# Reshaping a minibinder against an NTF2 family protein

The starting design is an 88-residue minibinder that lays its second helix across a nuclear transport factor 2 (NTF2) family protein from Acinetobacter.

Target: MLFKIKQWDRAIESLDLQAITDMCSDHFKVFDVSSQQNNVSEFKQLWEKYSGDFVDDVRVYRRKVEIHAKSDLAFMHCYSKIDYADTTRALNLPWCRTTFCFEKIQGKWKVAHQHISIPNSLH

Starting design: EDFEEEIARLVNAFYRFGLLSTEAIILLLRAQYTLRRLEEAEGEDRERLRKRIRRLLDAAQELFRELRESQRRMRRDRDDDDDDDDDD

Co-folded model of the target and the binder:
Amino acid sequence: MLFKIKQWDRAIESLDLQAITDMCSDHFKVFDVSSQQNNVSEFKQLWEKYSGDFVDDVRVYRRKVEIHAKSDLAFMHCYSKIDYADTTRALNLPWCRTTFCFEKIQGKWKVAHQHISIPNSLH
Amino acid sequence: EDFEEEIARLVNAFYRFGLLSTEAIILLLRAQYTLRRLEEAEGEDRERLRKRIRRLLDAAQELFRELRESQRRMRRDRDDDDDDDDDD
């Protein structure tokens, strides 16, 4: 499971949306901060929006990763953020809470769901 | 134009209002990347990069306004629902 999460992060960092599509199940849905994507097509469209800018120094960071897996269902939760690795250029974006849910389909683990929230928000 | 200051204000605004979605992050990261390219650019590349930053930041501002208005609408609906009797 940790290997699948690393594959996902490498695909995001390189904008390899075909790799992302191949890792998603037919049930893929994201509950994002104040928005959602109902399928992998909407997820790809979000990441393709404003494409044409090159982002070669972006990294996905995760901490406090906890994985719970059974034979055909799994979930992971962590704190995550996306920012530039070069600290002189970083926006210092905050850590979010992230949950991944996985299901096994035809012997392969697929991402079925993500939930992303901000720990601190204004009322 | 102080693009660096505007990017910082938008990051702070999205975060403080709990609206820092993936789309907002993408827009702001791309604006920051383009700003760094502008700092190294010369000639006509500077004008093209300046226009690109402006488009990205205008899109981010529009996104913020849309999400903020939706957030305010949901607060009004929640306040109205607090007086709703659950007729069980």
């Amino acid at each position: 499971m940790l290997f699948k999460i690393k594959q996902w992060d490498r695909a995001i960092e390189s904008l390899d949306l075909q790799a992302i599509t191949d890792m998603c199940s037919d049930h893929f849905k994201v509950f994002d901060v104040s928005s959602q994507q109902n399928n992998v097509s909407e997820f790809k469209q979000l990441w393709e929006k404003y494409s044409g800018d090159f982002v070669d120094d972006v990294r996905v960071y995760r901490r406090k990763v906890e994985i719970h897996a059974k034979s055909d269902l799994a979930f992971m939760h962590c704190y995550s953020k996306i920012d530039y690795a070069d600290t002189t250029r970083a926006l210092n974006l905050p850590w979010c809470r992230t949950t991944f849910c996985f299901e096994k389909i035809q012997g392969k683990w697929k991402v079925a769901h993500q939930h992303i929230s901000i720990p601190n928000s204004l009322h | 134009e102080d693009f660096e200051e505007e990017i910082a204000r938008l990051v702070n605004a999205f975060y403080r209002f709990g609206l820092l979605s993936t789309e907002a992050i993408i827009l702001l990261l791309r604006a920051q990347y383009t700003l760094r390219r502008l700092e190294e650019a010369e000639g006509e590349d500077r004008e093209r990069l300046r226009k690109r930053i402006r488009r990205l930041l205008d899109a981010a501002q529009e996104l913020f306004r849309e999400l903020r208005e939706s957030q305010r609408r949901m607060r009004r609906d929640r306040d109205d629902d607090d007086d709703d009797d659950d007729d069980d």

Along that helix, binder Thr22, Ile26 and Leu29 meet a hydrophobic surface that includes target Trp47, Tyr84 and Leu91. The first helix covers target Leu93, Pro94 and Ile118, while the third forms a salt bridge to target Asp53.

All structures and binding changes here are computed, with nothing measured experimentally. Each variant is compared with its parent, the best design so far.

## 1. L20W+S21Y+R36Q+A59Y

Binder Leu20, Ser21 and Arg36 touch target Pro94, Val33 and Arg89 respectively; Ala59 grazes target Tyr50. The replacements are predicted to weaken binding greatly. Trp20 moves to target Leu93 and Ile118, and Tyr21 to target Asp32, Ser34 and Ser35. Two bulky rings may strain the binder's loop, though neither is tested alone.

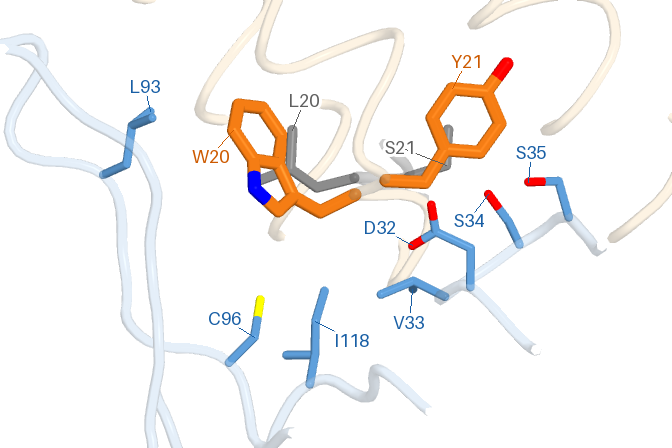
L20W+S21Y near target Asp32, Ser34, Leu93 and Ile118, with old side chains gray, new ones orange and target residues blue. Only one of the repeated predictions is pictured each time, with dashes for its possible hydrogen bonds; the text counts only contacts that most of the models share.

## 2. S21N+L29E+L67Y+R75Q

Binder Leu29 nestles against target Tyr84, Leu91 and Leu93. Ser21 meets target Val33, Leu67 skims target Ser34, and Arg75 hydrogen-bonds to target His123. By the model, this variant is far less likely to bind. No reliable pose emerges, plausibly because Glu29 brings a charge into hydrophobic surroundings.

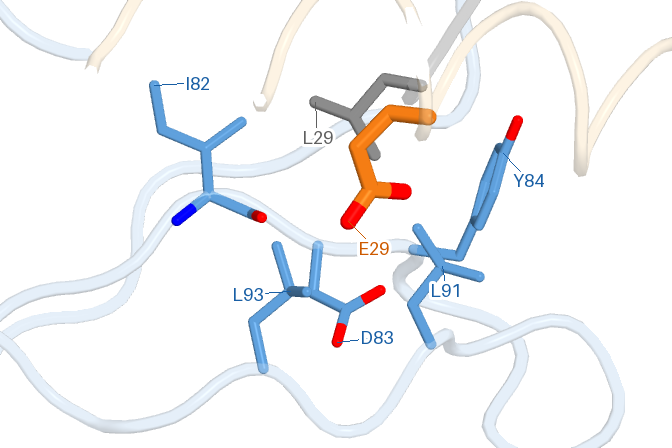
L29E beside target Ile82, Tyr84, Leu91 and Leu93.

## 3. R16Q+G18L+Q32E+L67S

Binder Gln32 rests on target Tyr84 and Leu91 and hydrogen-bonds to the backbone of target Arg89; the other three make only glancing contact. Predicted binding weakens sharply, and the binder's placement becomes uncertain. Glutamate cannot donate glutamine's hydrogen bond, although losing the loop's flexible glycine could also matter.

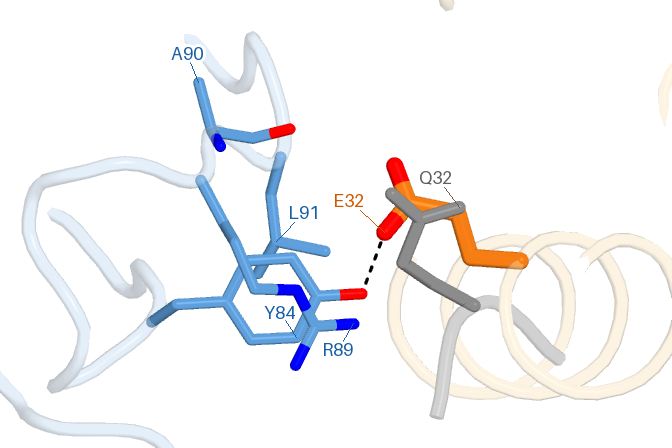
Q32E beside target Tyr84, Arg89 and Leu91.

## 4. I26L

Binder Ile26, in the second helix, touches target Trp47. Leucine is predicted to strengthen binding, and this variant becomes the parent. Leu26 keeps that contact and adds target Tyr50 and Phe54. Moving the side chain's branch farther from the backbone probably fits this aromatic cluster better, and leucine generally suits helices.

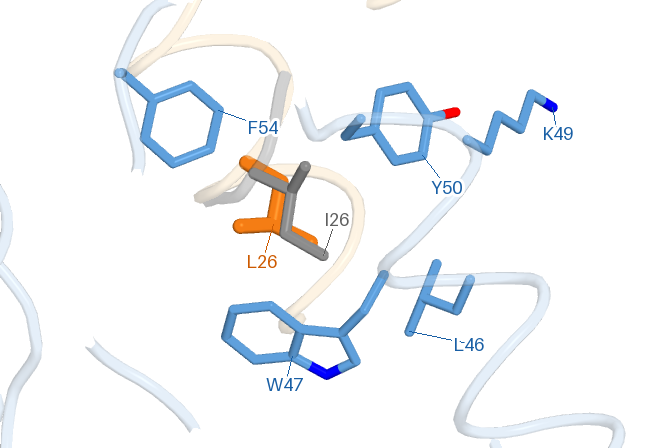
I26L among target Trp47, Tyr50 and Phe54.

## 5. S21N+R30Q+Y33R+R52K

In the new parent, Ser21 skirts the target loop around Val33, Arg30 touches target Phe54, Tyr33 meets target Asp53, Phe54 and Arg89, and Arg52 pairs with target Asp53. Predicted binding hardly changes. Asn21 hydrogen-bonds to target Val33, Gln30 and Arg33 still reach target Phe54, and Lys52 keeps the salt bridge, suggesting an even exchange.

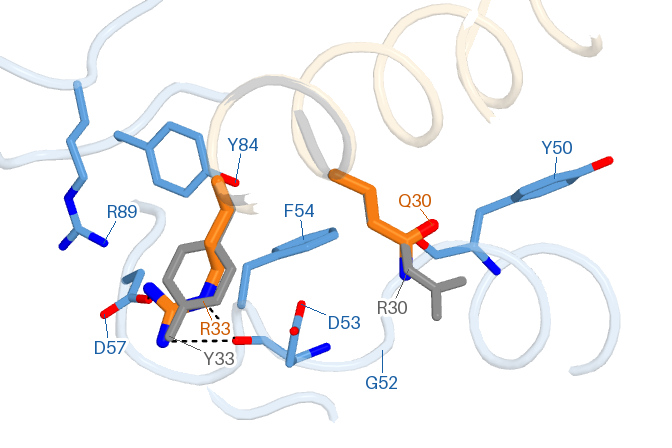
Y33R+R30Q near target Tyr50, Asp53 and Phe54.

## 6. S21T+T22Y+Y33E+L67Q

Binder Thr22 hydrogen-bonds to target Asp32 and touches target Leu46 and Trp47. Tyr33 meets target Asp53, Phe54 and Arg89, while Ser21 and Leu67 brush target Ser34. The model finds binding about equally likely. Tyr22 extends to target Phe43, Ile82 and Ile116, and Glu33 pairs with target Arg89. Losing threonine's side-chain hydrogen bond and Tyr33's packing may offset these gains.

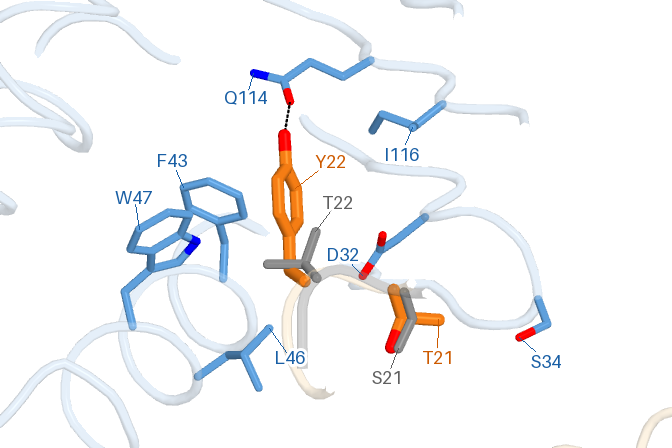
T22Y+S21T near target Asp32, Phe43, Trp47 and Gln114.

## 7. Y15M+L20V+L29V+R30P

Binder Tyr15 and Leu20 share target Pro94, Leu29 contacts target Phe54, Tyr84 and Leu91, and Arg30 also meets that phenylalanine. This combination is predicted to weaken binding. Met15 lacks tyrosine's contact with target Ile118, and Val29 loses target Phe54 and Leu91 while gaining Val58. Smaller side chains and a proline within the second helix are both plausible causes.

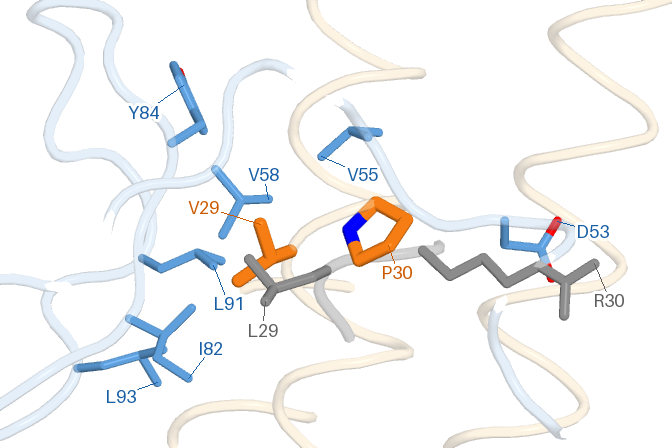
L29V+R30P near target Asp53, Val58 and Tyr84.

## 8. I25M

Binder Ile25 leans on target Leu93 from the second helix. Methionine leaves predicted binding about level. It reaches target Trp47 and Ile82 instead, apparently trading one hydrophobic patch for another.

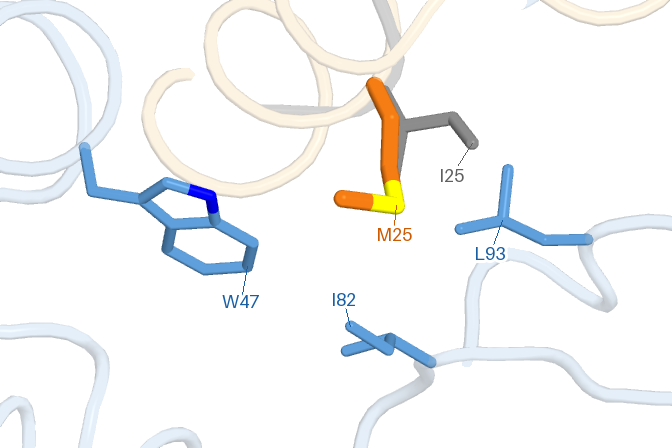
I25M among target Trp47, Ile82 and Leu93.

## 9. L20A+S21N+L29A+R36K

Binder Leu20 covers target Pro94, and Leu29 target Phe54, Tyr84 and Leu91. Ser21 grazes target Val33, while Arg36 engages target Thr88 and Arg89. Binding becomes much less likely in the model. Ala20 scarcely reaches the target and Ala29 retains only target Tyr84. The lost hydrophobic packing probably outweighs Asn21's new hydrogen bond to target Val33.

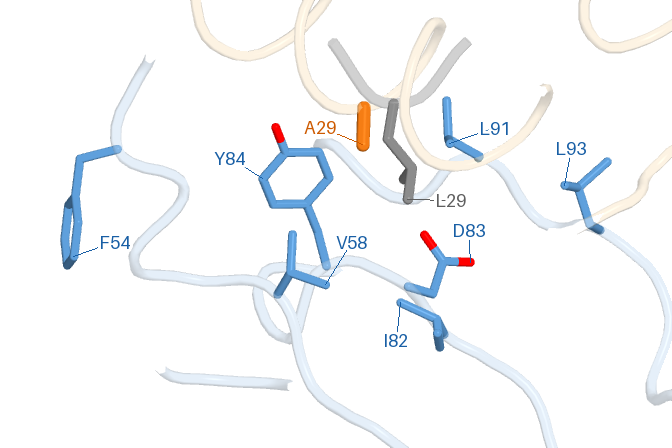
L29A beside target Phe54, Tyr84 and Leu91.

## 10. R52K

From the third helix, binder Arg52 forms a salt bridge with target Asp53. Predicted binding is essentially unchanged. Lysine preserves the bridge, so either positive side chain seems adequate.

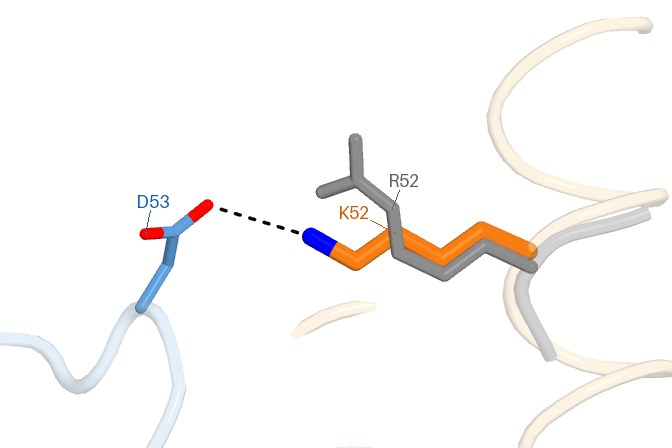
R52K beside target Asp53.

## 11. Y33R

Binder Tyr33 lies against target Asp53, Phe54 and Arg89. By the model, the variant is about as likely to bind as its parent. Arg33 only brushes target Phe54 and Tyr84, suggesting that the ring's contacts are dispensable here.

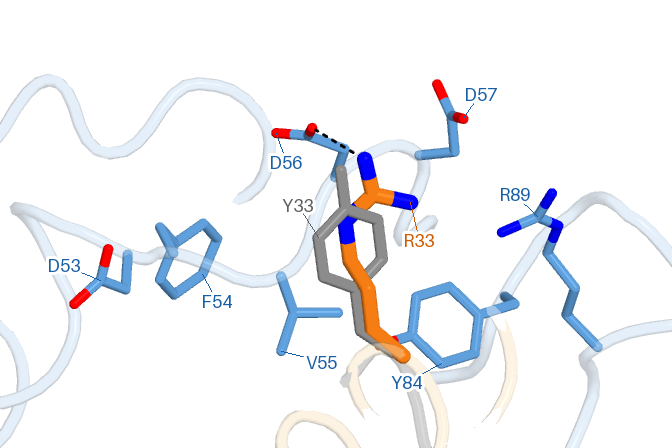
Y33R near target Asp53, Phe54, Tyr84 and Arg89.

## 12. L20Y

Binder Leu20 reaches from the loop to target Pro94. Tyrosine makes little difference to predicted binding. It adds target Cys96 and Ile118, but binder Glu23 loses a hydrogen bond to target Tyr50 and approaches the like-charged target Asp32. These effects may cancel.

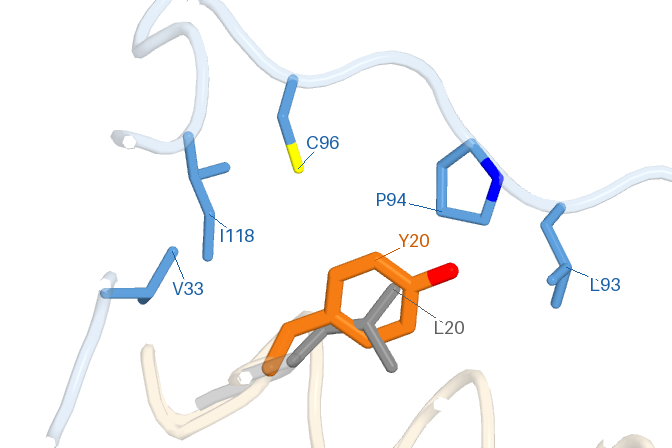
L20Y near target Pro94, Cys96 and Ile118.

## 13. Y15T+E23D+L29E+L67M

Binder Tyr15 covers target Pro94 and Ile118, and Glu23 bonds with target Lys49 and Tyr50. Leu29 sits against target Phe54, Tyr84 and Leu91; Leu67 skims target Ser34. The model predicts far weaker binding and cannot settle on a placement. Burying Glu29 is again a suspect, alongside shortening residues 15 and 23.

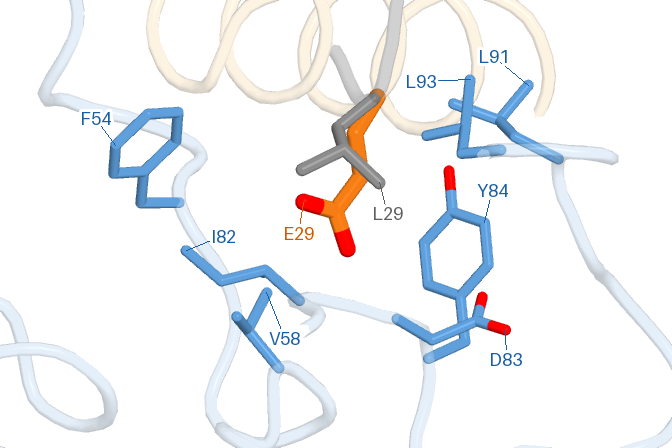
L29E among target Phe54, Tyr84, Leu91 and Leu93.

## 14. R36S

Binder Arg36 hydrogen-bonds to the backbone of target Thr88 and lies along target Arg89. Predicted binding holds steady. Serine makes only slight contact with that arginine, so the original interactions probably contribute little.

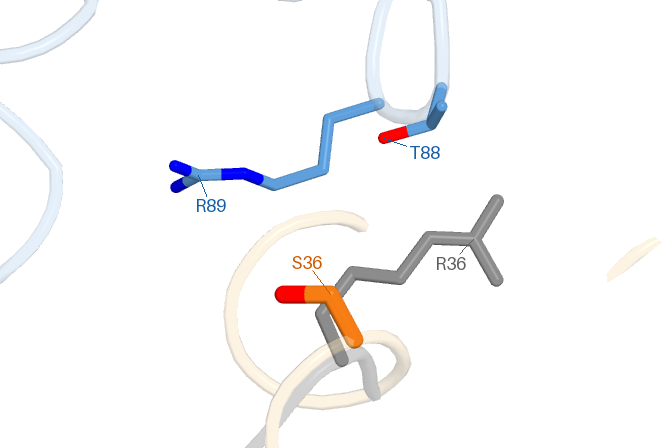
R36S beside target Thr88 and Arg89.

## 15. V11R+R30A+R36Y+R52K

Binder Val11 touches target Leu93, Arg30 target Phe54, Arg36 target Thr88 and Arg89, and Arg52 target Asp53. Together, the replacements are predicted to strengthen binding, and all four join I26L in the new parent.

Arg11 keeps target Leu93 and hydrogen-bonds to the backbone of target Leu91. Ala30 meets target Asp53, Tyr36 both contacts and hydrogen-bonds to target Arg89, and Lys52 retains its bridge. Binder Gly18 also gains a backbone hydrogen bond to target Ser34. The new bonds and less positive charge beside target Arg89 may help, but no single replacement can take the credit; R52K alone was neutral.

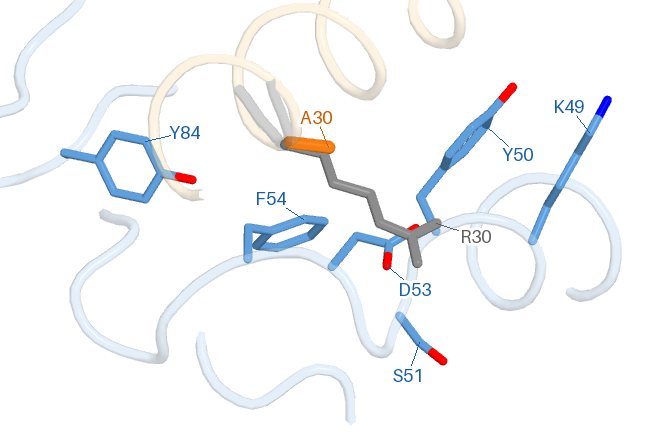
R30A near target Tyr50, Asp53 and Phe54.

## 16. L20Y+E23Q+L27F+L67K

Binder Glu23 forms a salt bridge with target Lys49 and a hydrogen bond with target Tyr50. Leu20, Leu27 and Leu67 touch target Pro94, Tyr50 and Ser34 respectively. Predicted binding falls steeply. Gln23 loses both polar interactions, and Tyr20 leaves target Pro94 for Val33, Cys96 and Ile118. Since the previous parent tolerated L20Y, E23Q is a reasonable, unproven suspect.

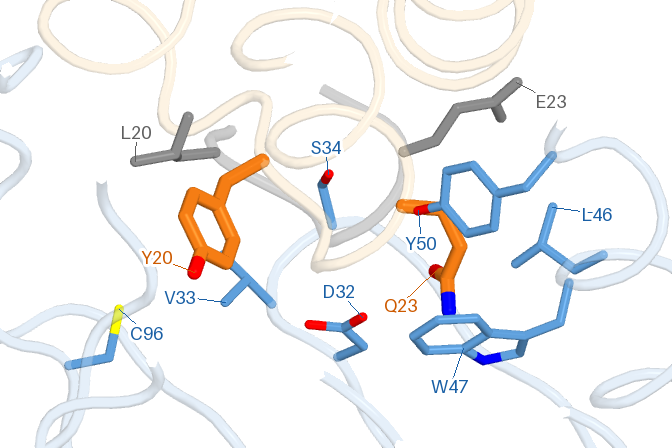
L20Y+E23Q near target Val33, Ser34, Leu46 and Tyr50.

## 17. L20F+L26M+L29I+Y33H

Binder Leu26 spans target Leu46, Trp47, Tyr50 and Phe54, and Leu29 meets target Ile82, Tyr84 and Leu91. Leu20 covers target Pro94, and Tyr33 target Asp53 through Val55. The model rates this variant much less likely to bind. The pose shifts, with Met26 losing target Leu46 and Tyr50, and Ile29 exchanging target Leu91 for Val58 and Leu93. Shape appears to matter as well as hydrophobicity.

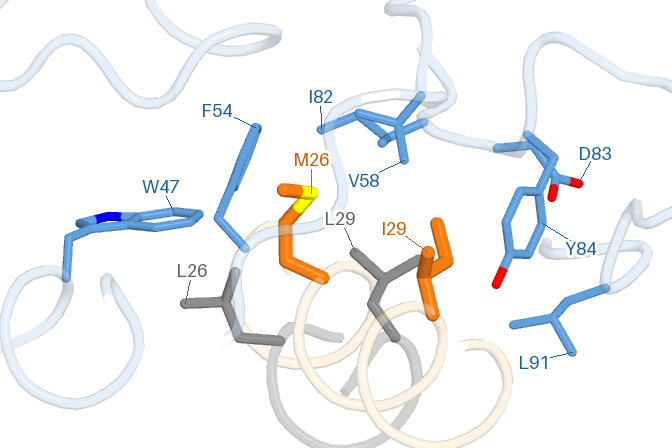
L29I+L26M among target Trp47, Phe54, Tyr84 and Leu91.

## 18. N12D

Binder Asn12, in the first helix, has no consistent target contact. Predicted binding stays about the same. Aspartate finds no steady partner either, which probably explains the tolerance.

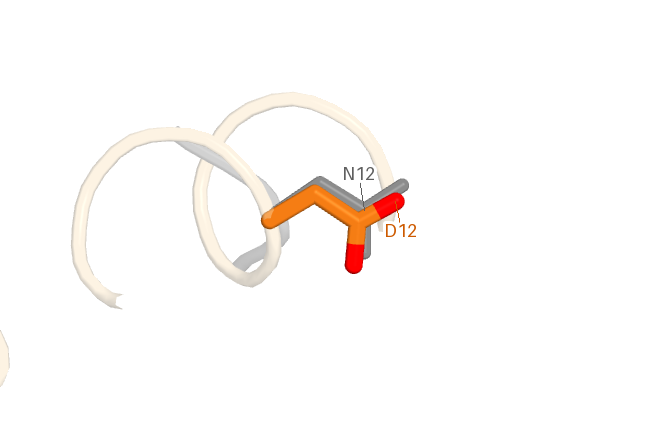
N12D, with no target residue near enough to draw.

## 19. S21R+E23A+I25R+Y33V

Binder Ser21 grazes target Asp32 and Val33, and Ile25 target Ile82 and Leu93. Glu23 bonds with target Lys49 and Tyr50, while Tyr33 covers target Asp53 through Val55. Binding is predicted to weaken greatly, and no dependable arrangement is found. Alanine cannot keep Glu23's salt bridge, and Arg25 may push a charge toward hydrophobic residues.

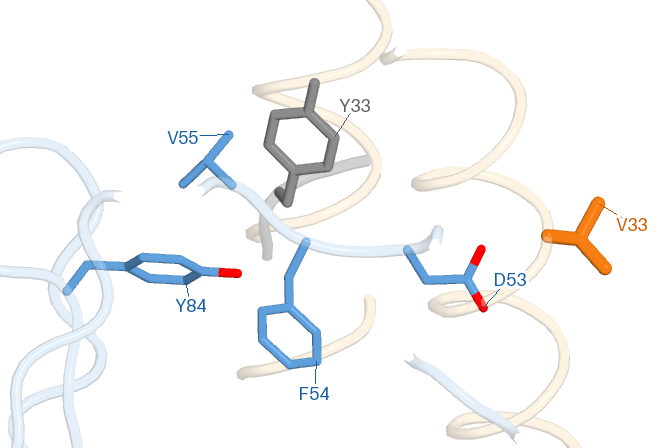
Y33V, overlaid on the parent's pose, near target Asp53, Phe54 and Val55.

## What the predictions favor

The best design overall is variant 15, which carries V11R+I26L+R30A+R36Y+R52K relative to the start and has a confidently predicted interface.

Final design: EDFEEEIARLRNAFYRFGLLSTEAILLLLAAQYTLYRLEEAEGEDRERLRKKIRRLLDAAQELFRELRESQRRMRRDRDDDDDDDDDD

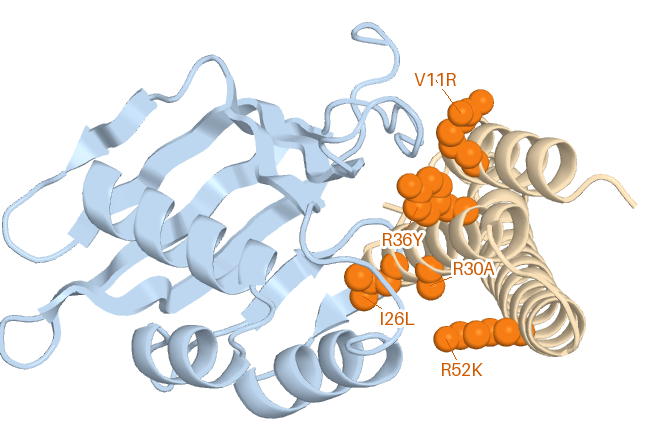
The final complex, with the target pale blue, the binder pale orange and side chains that differ from the start as orange spheres.

The predictions favor a closely fitted hydrophobic face on the binder's second helix. Leucine at 26, against target Trp47, Tyr50 and Phe54, is the only replacement that improves predicted binding by itself. Leucine also appears preferred at 29, against target Tyr84 and Leu91: every variant replacing it fares worse, though always with other changes present.

Around this core, the favored design keeps binder Thr22 by target Asp32, Glu23 by target Lys49, Gln32 by the backbone of target Arg89, and a positive residue at 52 by target Asp53. Binder Tyr15 and Leu20 cover target Pro94. Arg11, Ala30 and Tyr36 are supported only as part of a group.

Single replacements show some latitude at binder positions 12, 20, 25, 33, 36 and 52, and extra contacts alone do not ensure stronger predicted binding. The combined variants suggest avoiding charge at 25 or 29, small side chains at 20 and 29, loss of Glu23's salt bridge, and proline within the second helix.